Q: How does a binder grip a site where greasy helical side chains lie beside an acidic loop and an arginine, so that it must cover nonpolar surface while accommodating both charges? The target is a PIN domain-containing protein: MLIDTSVLTAMMTDEEEARCFAIRMQTATARMTTPMAAAQAAIDIAARLGLTAVEAGDAVQTFLQLMNIQLLAIPPRAAFLAVEAHDRFGEGRHSTALSLNDCMTYACARYYRQPLLSKSNQFSRTDIEVA

The starting nanobody is: QVQLQESGGGLVQAGGSLRLSCTTSGFTLGIYILSWFRQAPGEEREFVGAINLVLGKTYYADSVKGRFTISRDNAKNTFYLQMNSLKTEDTAVYYCAASEVFVLGVTRPSEYDYWGQGTQVTVSS

Co-folded model of the target and the binder:
């Protein structure tokens, strides 16, 4: 499963949400995220926990290692998969209104052929498998 | 299956030291928080200390601060409770407990899904 920023942030800052996502993550044979998702989660967690960005980055890296979440590259192909996603589901094009960041998340999940785990219900309105 | 197993309990004189171990296995996710609790006969479980492995932070009950230290082995499957300057009031069954998720209330037994069987520590005067 591909894990987005919203889930990483929730699991590290919200006890109730962390319990819910942990149950869903336990069913996965493989867990992965992207550098963009991890970096954004670190910035969000720094604000919520009163950490420096570097301290939050170290915490996210430790969390990924402890939870056996692979940090995978954003492939060059994802750029054009994200453009396709924007045309089909993007802000100003469709009621789903995916942001550019959401389109990139979609693109990575499609490239790696992984179900997407997200707090957003927007991805259920697309052709992607939701975890 | 998830397993927690305490060891290293025993009889010690007041002012002495003991090191308890908690061996962990079978987690599908990683351990987020590992905690130590204790229970004297007829008492409720009392928080002793915790380590948040994601933040690398430790927490201790006021009654044990400066005397007890939580640590982990290099293989990351065993946690220790180093107990120094032991008092008769420290006599209890000691438990390790774990959570695979972030927990706000690290001192609350109800926040932990996994528990060991306990090891007896007896401090004589």
């Amino acid at each position: 499963m591909l894990i987005d920023t919203s889930v990483l942030t929730a699991m590290m800052t919200d006890e109730e949400e962390a319990r819910c996502f942990a149950i869903r993550m336990q069913t996965a044979t493989a867990r992965m995220t992207t550098p963009m998702a991890a970096a954004q989660a670190a910035i969000d967690i720094a604000a919520r926990l009163g950490l420096t960005a570097v301290e939050a980055g170290d915490a996210v890296q430790t969390f990924l290692q402890l939870m056996n979440i692979q940090l995978l590259a954003i492939p060059p192909r994802a750029a054009f998969l994200a453009v396709e996603a924007h045309d089909r589901f993007g802000e100003g094009r469709h009621s789903t209104a995916l942001s550019l960041n959401d389109c990139m998340t979609y693109a990575c999940a499609r490239y790696y052929r992984q179900p997407l785990l997200s707090k957003s219900n927007q991805f259920s309105r697309t052709d992607i498998e939701v975890a | 299956q998830v397993q927690l197993q305490e060891s290293g309990g025993g009889l010690v004189q007041a002012g002495g030291s003991l090191r308890l171990s908690c061996t962990t296995s079978g987690f599908t996710l990683g351990i987020y928080i590992l905690s130590w609790f204790r229970q004297a006969p007829g008492e409720e479980r009392e928080f002793v200390g915790a380590i948040n492995l994601v933040l690398g932070k430790t927490y201790y009950a006021d009654s044990v601060k400066g005397r007890f230290t939580i640590s982990r082995d290099n293989a990351k499957n065993t946690f220790y409770l180093q107990m120094n300057s032991l008092k008769t009031e420290d006599t209890a069954v000691y438990y390790c407990a774990a959570s695979e998720v972030f927990v706000l209330g690290v001192t609350r037994p109800s926040e932990y899904d996994y528990w060991g069987q306990g090891t007896q520590v007896t401090v004589s005067s």

A: It needs to match both shape and polarity. The structures and outcomes here all come from computational prediction, with nothing measured experimentally. Residues are numbered sequentially along each chain, without an antibody numbering scheme, and each mutant is compared with the template, the best design so far.

Q: What does Y32→I in CDR1 do?

A: The mutant is expected to be a stronger binder and becomes the template. Tyrosine rests against target F63 and M67; isoleucine keeps both and adds L66, suggesting that a compact aliphatic group suits this hydrophobic patch. CDR3 also adjusts, with F102 gaining a backbone hydrogen bond to target M11 and L104 losing one to target E15.

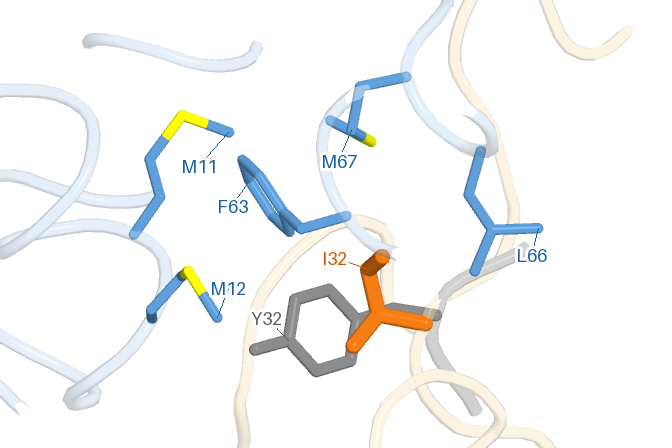
Y32→I is shown near target F63, L66 and M67, with the old side chain gray, the new one orange and target residues blue. The close-ups each come from a single predicted structure, whose polar contacts are dashed; a bond that most other predictions lack is treated as absent in the text.

Q: And L53→V in CDR2?

A: Predicted binding is essentially unchanged, so L53 stays. Both side chains only graze target T62 and L66, so shortening this one probably sacrifices little.

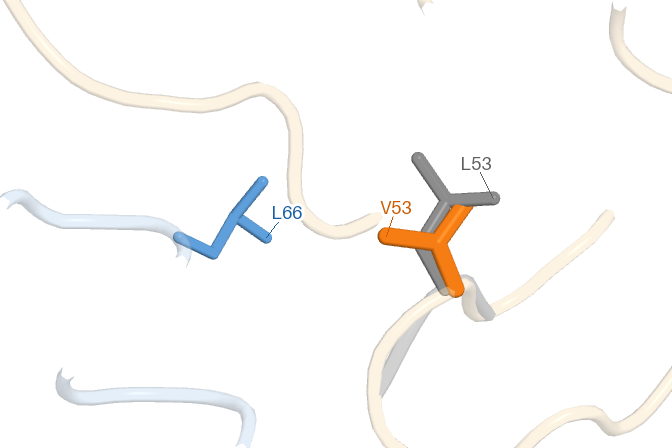
L53→V is shown beside target L66.

Q: What about F102→V, V103→L and L104→N together in CDR3?

A: A stronger binder is expected, and all three mutations carry forward. V102 still touches target M12 but gives up phenylalanine's contact with L49 and the backbone bond to M11. L103 now lies against target E15. Position 104 switches from target D14 to E15, which asparagine hydrogen-bonds through both backbone and side chain. An amide plausibly suits this acidic stretch, though the credit cannot be divided.

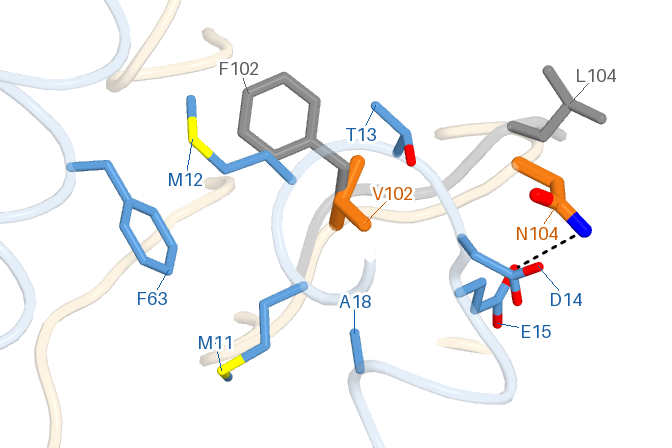
F102→V and L104→N are shown along target M11 through E15.

Q: How does L103→S fare?

A: It is expected to be a much weaker binder. Serine loses leucine's packing against target E15 and only brushes D14, while binder N104 loses its hydrogen bonds to E15. Leucine's bulk may help position its neighbour.

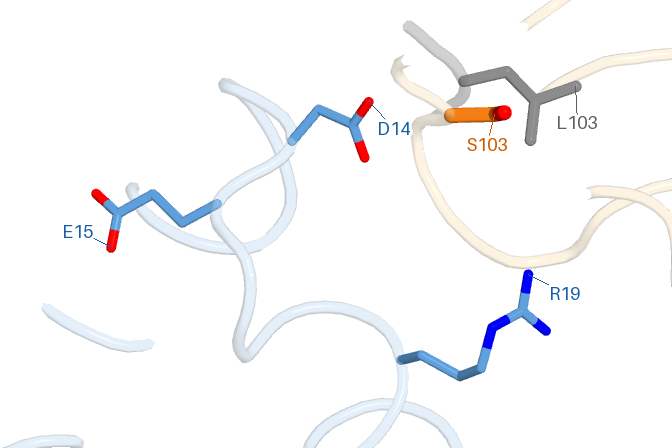
L103→S is shown with target D14, E15 and R19.

Q: What happens with L53→Y?

A: The prediction is a far weaker binder. Tyrosine skims target T62 and L66 just as leucine does, so local contacts do not explain it. Over in CDR3, L103 loses its packing and N104 its hydrogen bonds with target E15. Since valine is tolerated, the larger ring may disturb the fit indirectly.

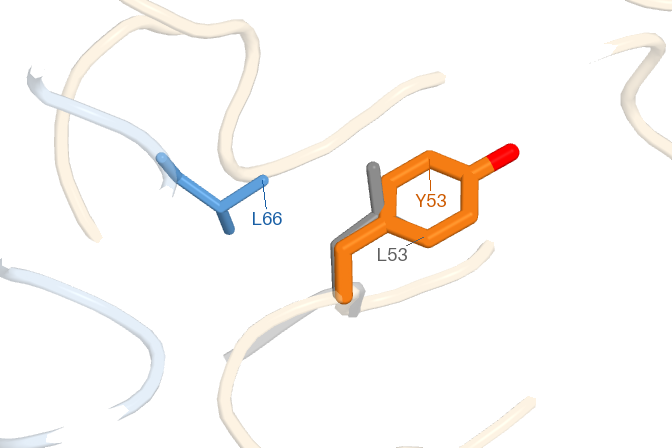
L53→Y is shown next to target L66.

Q: Suppose K57→R in CDR2 accompanies L103→V and N104→L?

A: That mutant is expected to bind more weakly. Lysine has no consistent partner, and arginine scarcely reaches target L51 and E55. The two CDR3 reversions give up their hold on target E15, with L104 meeting target D14 and L49 instead. Losing the amide is a plausible cost, but it is not isolated here.

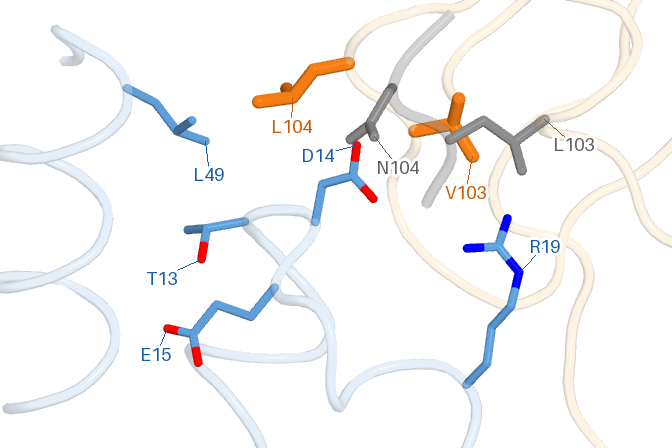
N104→L and L103→V are shown near target D14, E15, R19 and L49.

Q: What of I32→L, N104→I and, also in CDR3, E111→R?

A: Expected binding is about the same, and the template stands. L32 covers the same target residues as isoleucine. I104 trades hydrogen bonds with target E15 for packing on T13 and D14 and a backbone bond to D14. R111 forms a salt bridge with target D14, but faces a like charge in R19, glutamate's former partner. Gains and losses may cancel.

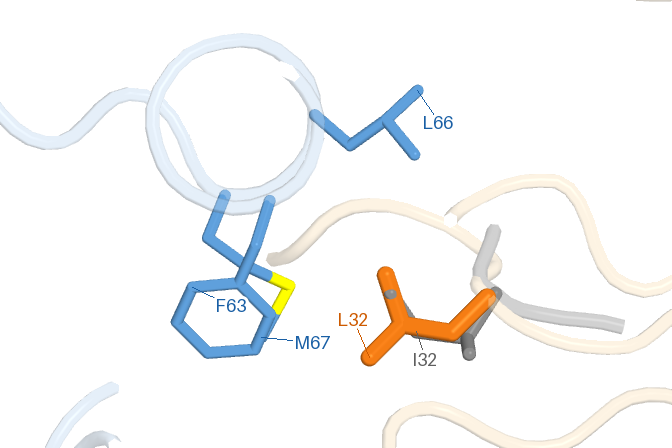
I32→L is shown against target F63, L66 and M67.

Q: And L55→E in CDR2, with N104→D and E111→D?

A: This is expected to be a much weaker binder. No reliable bound arrangement emerges, so the new contacts are unknown. In the template, L55 lightly meets target L51 and A59, and N104 bonds to target E15. Adding negative charge beside nonpolar and acidic surfaces could be unfavorable.

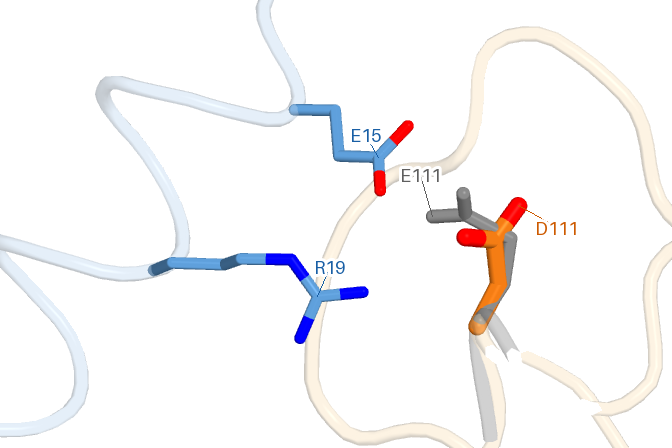
E111→D is shown near target E15 and R19, with the mutant laid onto the template's pose.

Q: How about L29→Q in CDR1, with I32→M and L103→Y?

A: Far weaker binding is predicted, and the nanobody's placement is too uncertain to assign contacts. In the template, L29 nestles against target A22, Q26 and M67, I32 covers the hydrophobic patch, and L103 meets target E15. Three packing residues change at once, so none can be singled out.

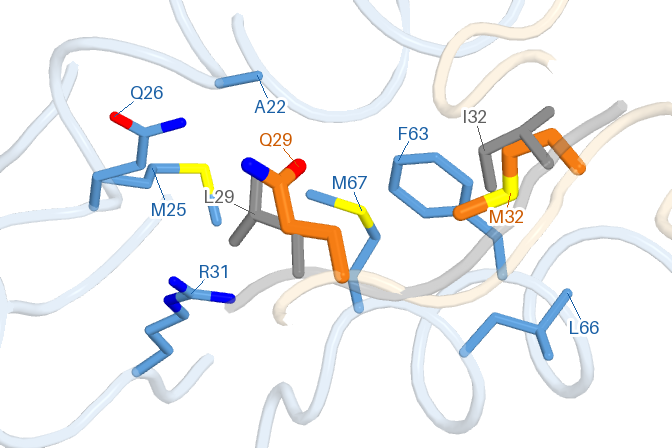
L29→Q and I32→M are shown with target A22, Q26, F63, L66 and M67.

Q: What comes of I32→Y and L103→S, plus V54→I in CDR2?

A: The expectation is a much weaker binder. I54 keeps valine's contacts with target A59 and F63 and adds T62 and L66. However, Y32 retains only target F63, and S103 hardly reaches target E15. Both residues are disfavored in the earlier single comparisons, so they could mask any benefit from I54.

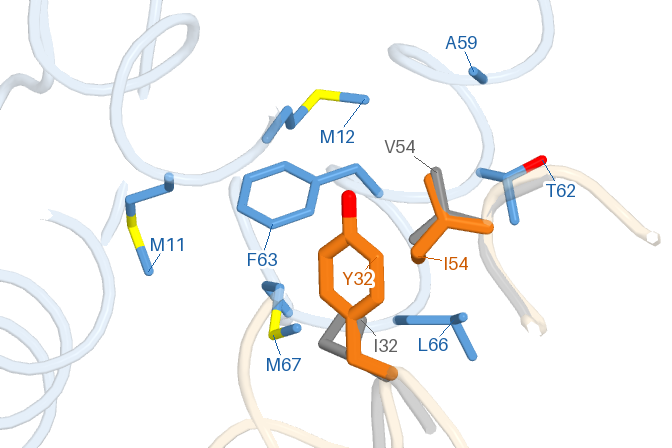
V54→I and I32→Y are shown near target A59, T62, F63, L66 and M67.

Q: What does E100→F in CDR3 do?

A: It gives a weaker predicted binder. Glutamate hydrogen-bonds to target Q26, whereas phenylalanine makes only glancing contact with A22, Q26 and M67. The ring seems to remove a polar interaction without packing well, and a new backbone bond from binder T28 to target R31 does not make up the difference.

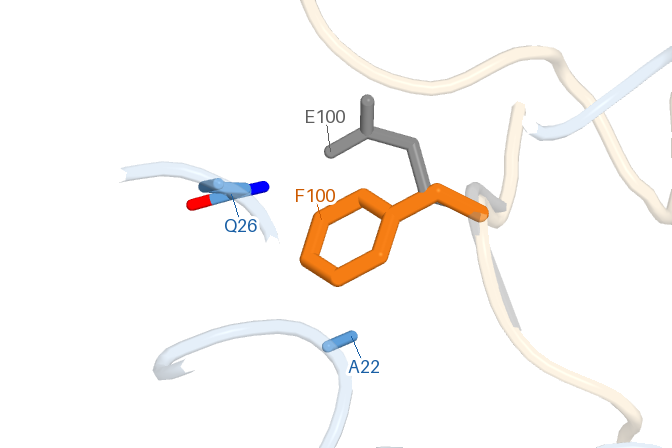
E100→F is shown beside target A22 and Q26.

Q: And L53→I with E100→D and, late in CDR3, D113→Q?

A: This mutant is expected to bind far more weakly. I53 settles against target L66, and D100 keeps the bond to target Q26. Q113 still touches target R19 but cannot form aspartate's salt bridge. That lost charge pair may matter, although L103's packing and N104's backbone bond with target E15 also disappear.

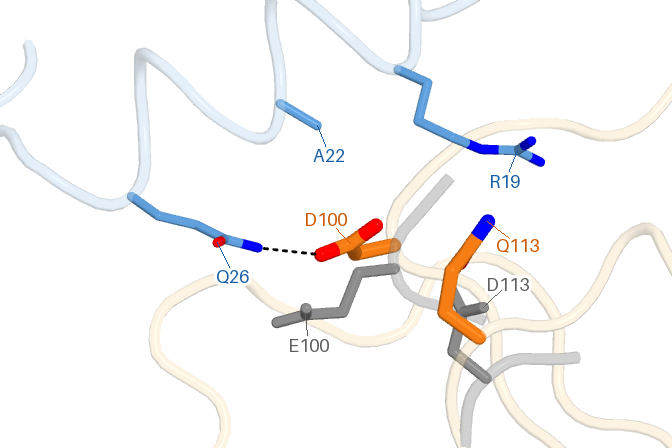
E100→D and D113→Q are shown with target R19, A22 and Q26.

Q: What about N104→I alone?

A: A much weaker binder is expected. Isoleucine touches target D14 and bonds to it through the backbone, but asparagine's hydrogen bonds to E15 vanish, as does binder L103's packing there. This supports a polar side chain at 104. It also suggests that I32→L, E111→R or both offset this mutation in the earlier combination.

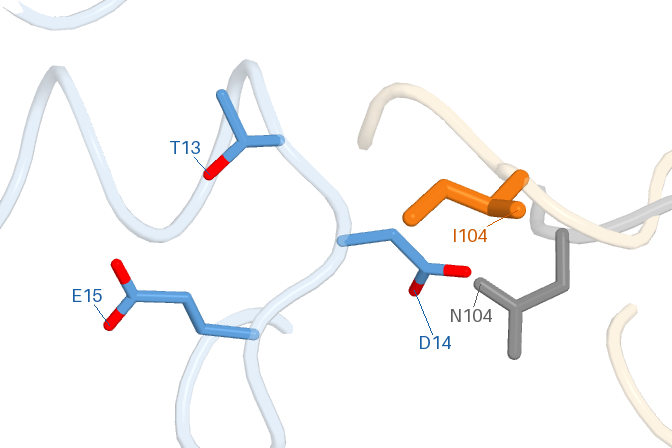
N104→I is shown alongside target T13, D14 and E15.

Q: How do E100→H, G105→D and E111→K work out in CDR3?

A: Together they are expected to make a stronger binder, which becomes the template. H100 loses the hydrogen bond to target Q26 and sits loosely among M11, A22, Q26, F63 and M67. D105 just brushes target D14, where glycine has no stable contact. K111 exchanges glutamate's bonds with target R19 for a salt bridge to D14, also removing a negative charge near E15. Better charge matching may outweigh the loss of L103's packing and N104's backbone bond with target E15, but no mutation is isolated.

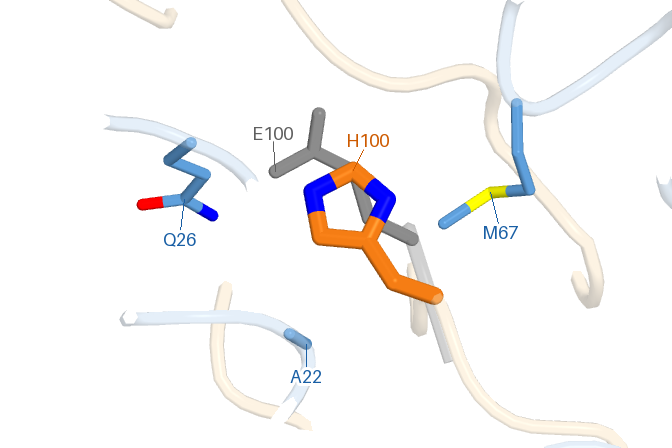
E100→H is shown near target A22, Q26 and M67.

Q: And K111→R?

A: It is expected to be a weaker binder, so lysine stays. Both form the salt bridge with target D14, but arginine also brings its charge close to target R19. Repulsion involving its broader tip is a likely explanation.

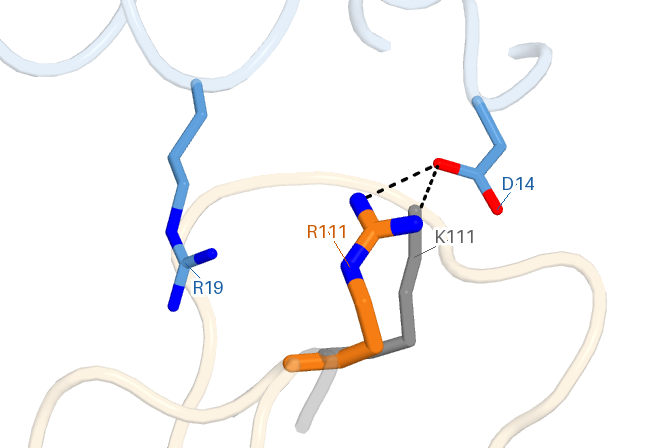
K111→R is shown with target D14 and R19.

Q: Which design comes out best overall?

A: The one carrying Y32→I, E100→H, F102→V, V103→L, L104→N, G105→D and E111→K. It is expected to be a much stronger binder than the starting nanobody, and its interface is confidently predicted. Its sequence is: QVQLQESGGGLVQAGGSLRLSCTTSGFTLGIIILSWFRQAPGEEREFVGAINLVLGKTYYADSVKGRFTISRDNAKNTFYLQMNSLKTEDTAVYYCAASHVVLNDVTRPSKYDYWGQGTQVTVSS

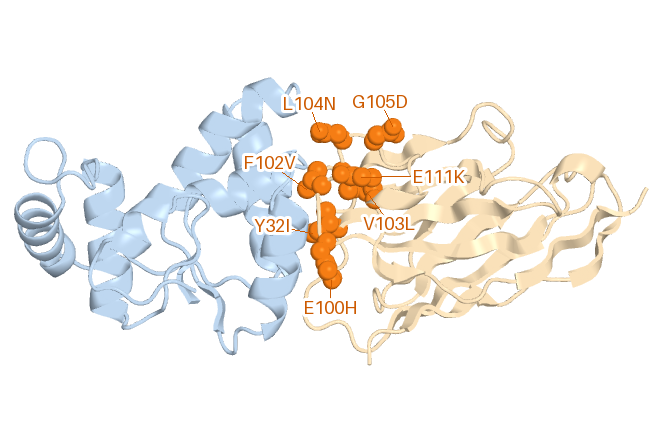
The whole final complex is shown with the target pale blue, the binder pale orange and side chains that differ from the start as orange spheres.

Q: What does this target want from a binder?

A: Against the helices, the predictions favor aliphatic side chains: L29 by target A22, M25 and M67, I32 on target F63, L66 and M67, and V54 on target A59 and F63. Backbone hydrogen bonds from G30 to target L66 and from V102 to target M11 accompany that packing.

Along the acidic loop, they favor an amide at 104, which in the final design bonds to the backbone of target T13 and contacts D14. Leucine is preferred to serine at 103, although its direct contact does not persist. The favored design also pairs both charges, K111 with target D14 and D113 with target R19.

The predictions argue against tyrosine at 32 or 53, phenylalanine at 100, isoleucine alone at 104, and arginine replacing lysine at 111. Acids at 55 and 104, or glutamine at 29 or 113, also look risky, though that evidence comes only from combined mutations.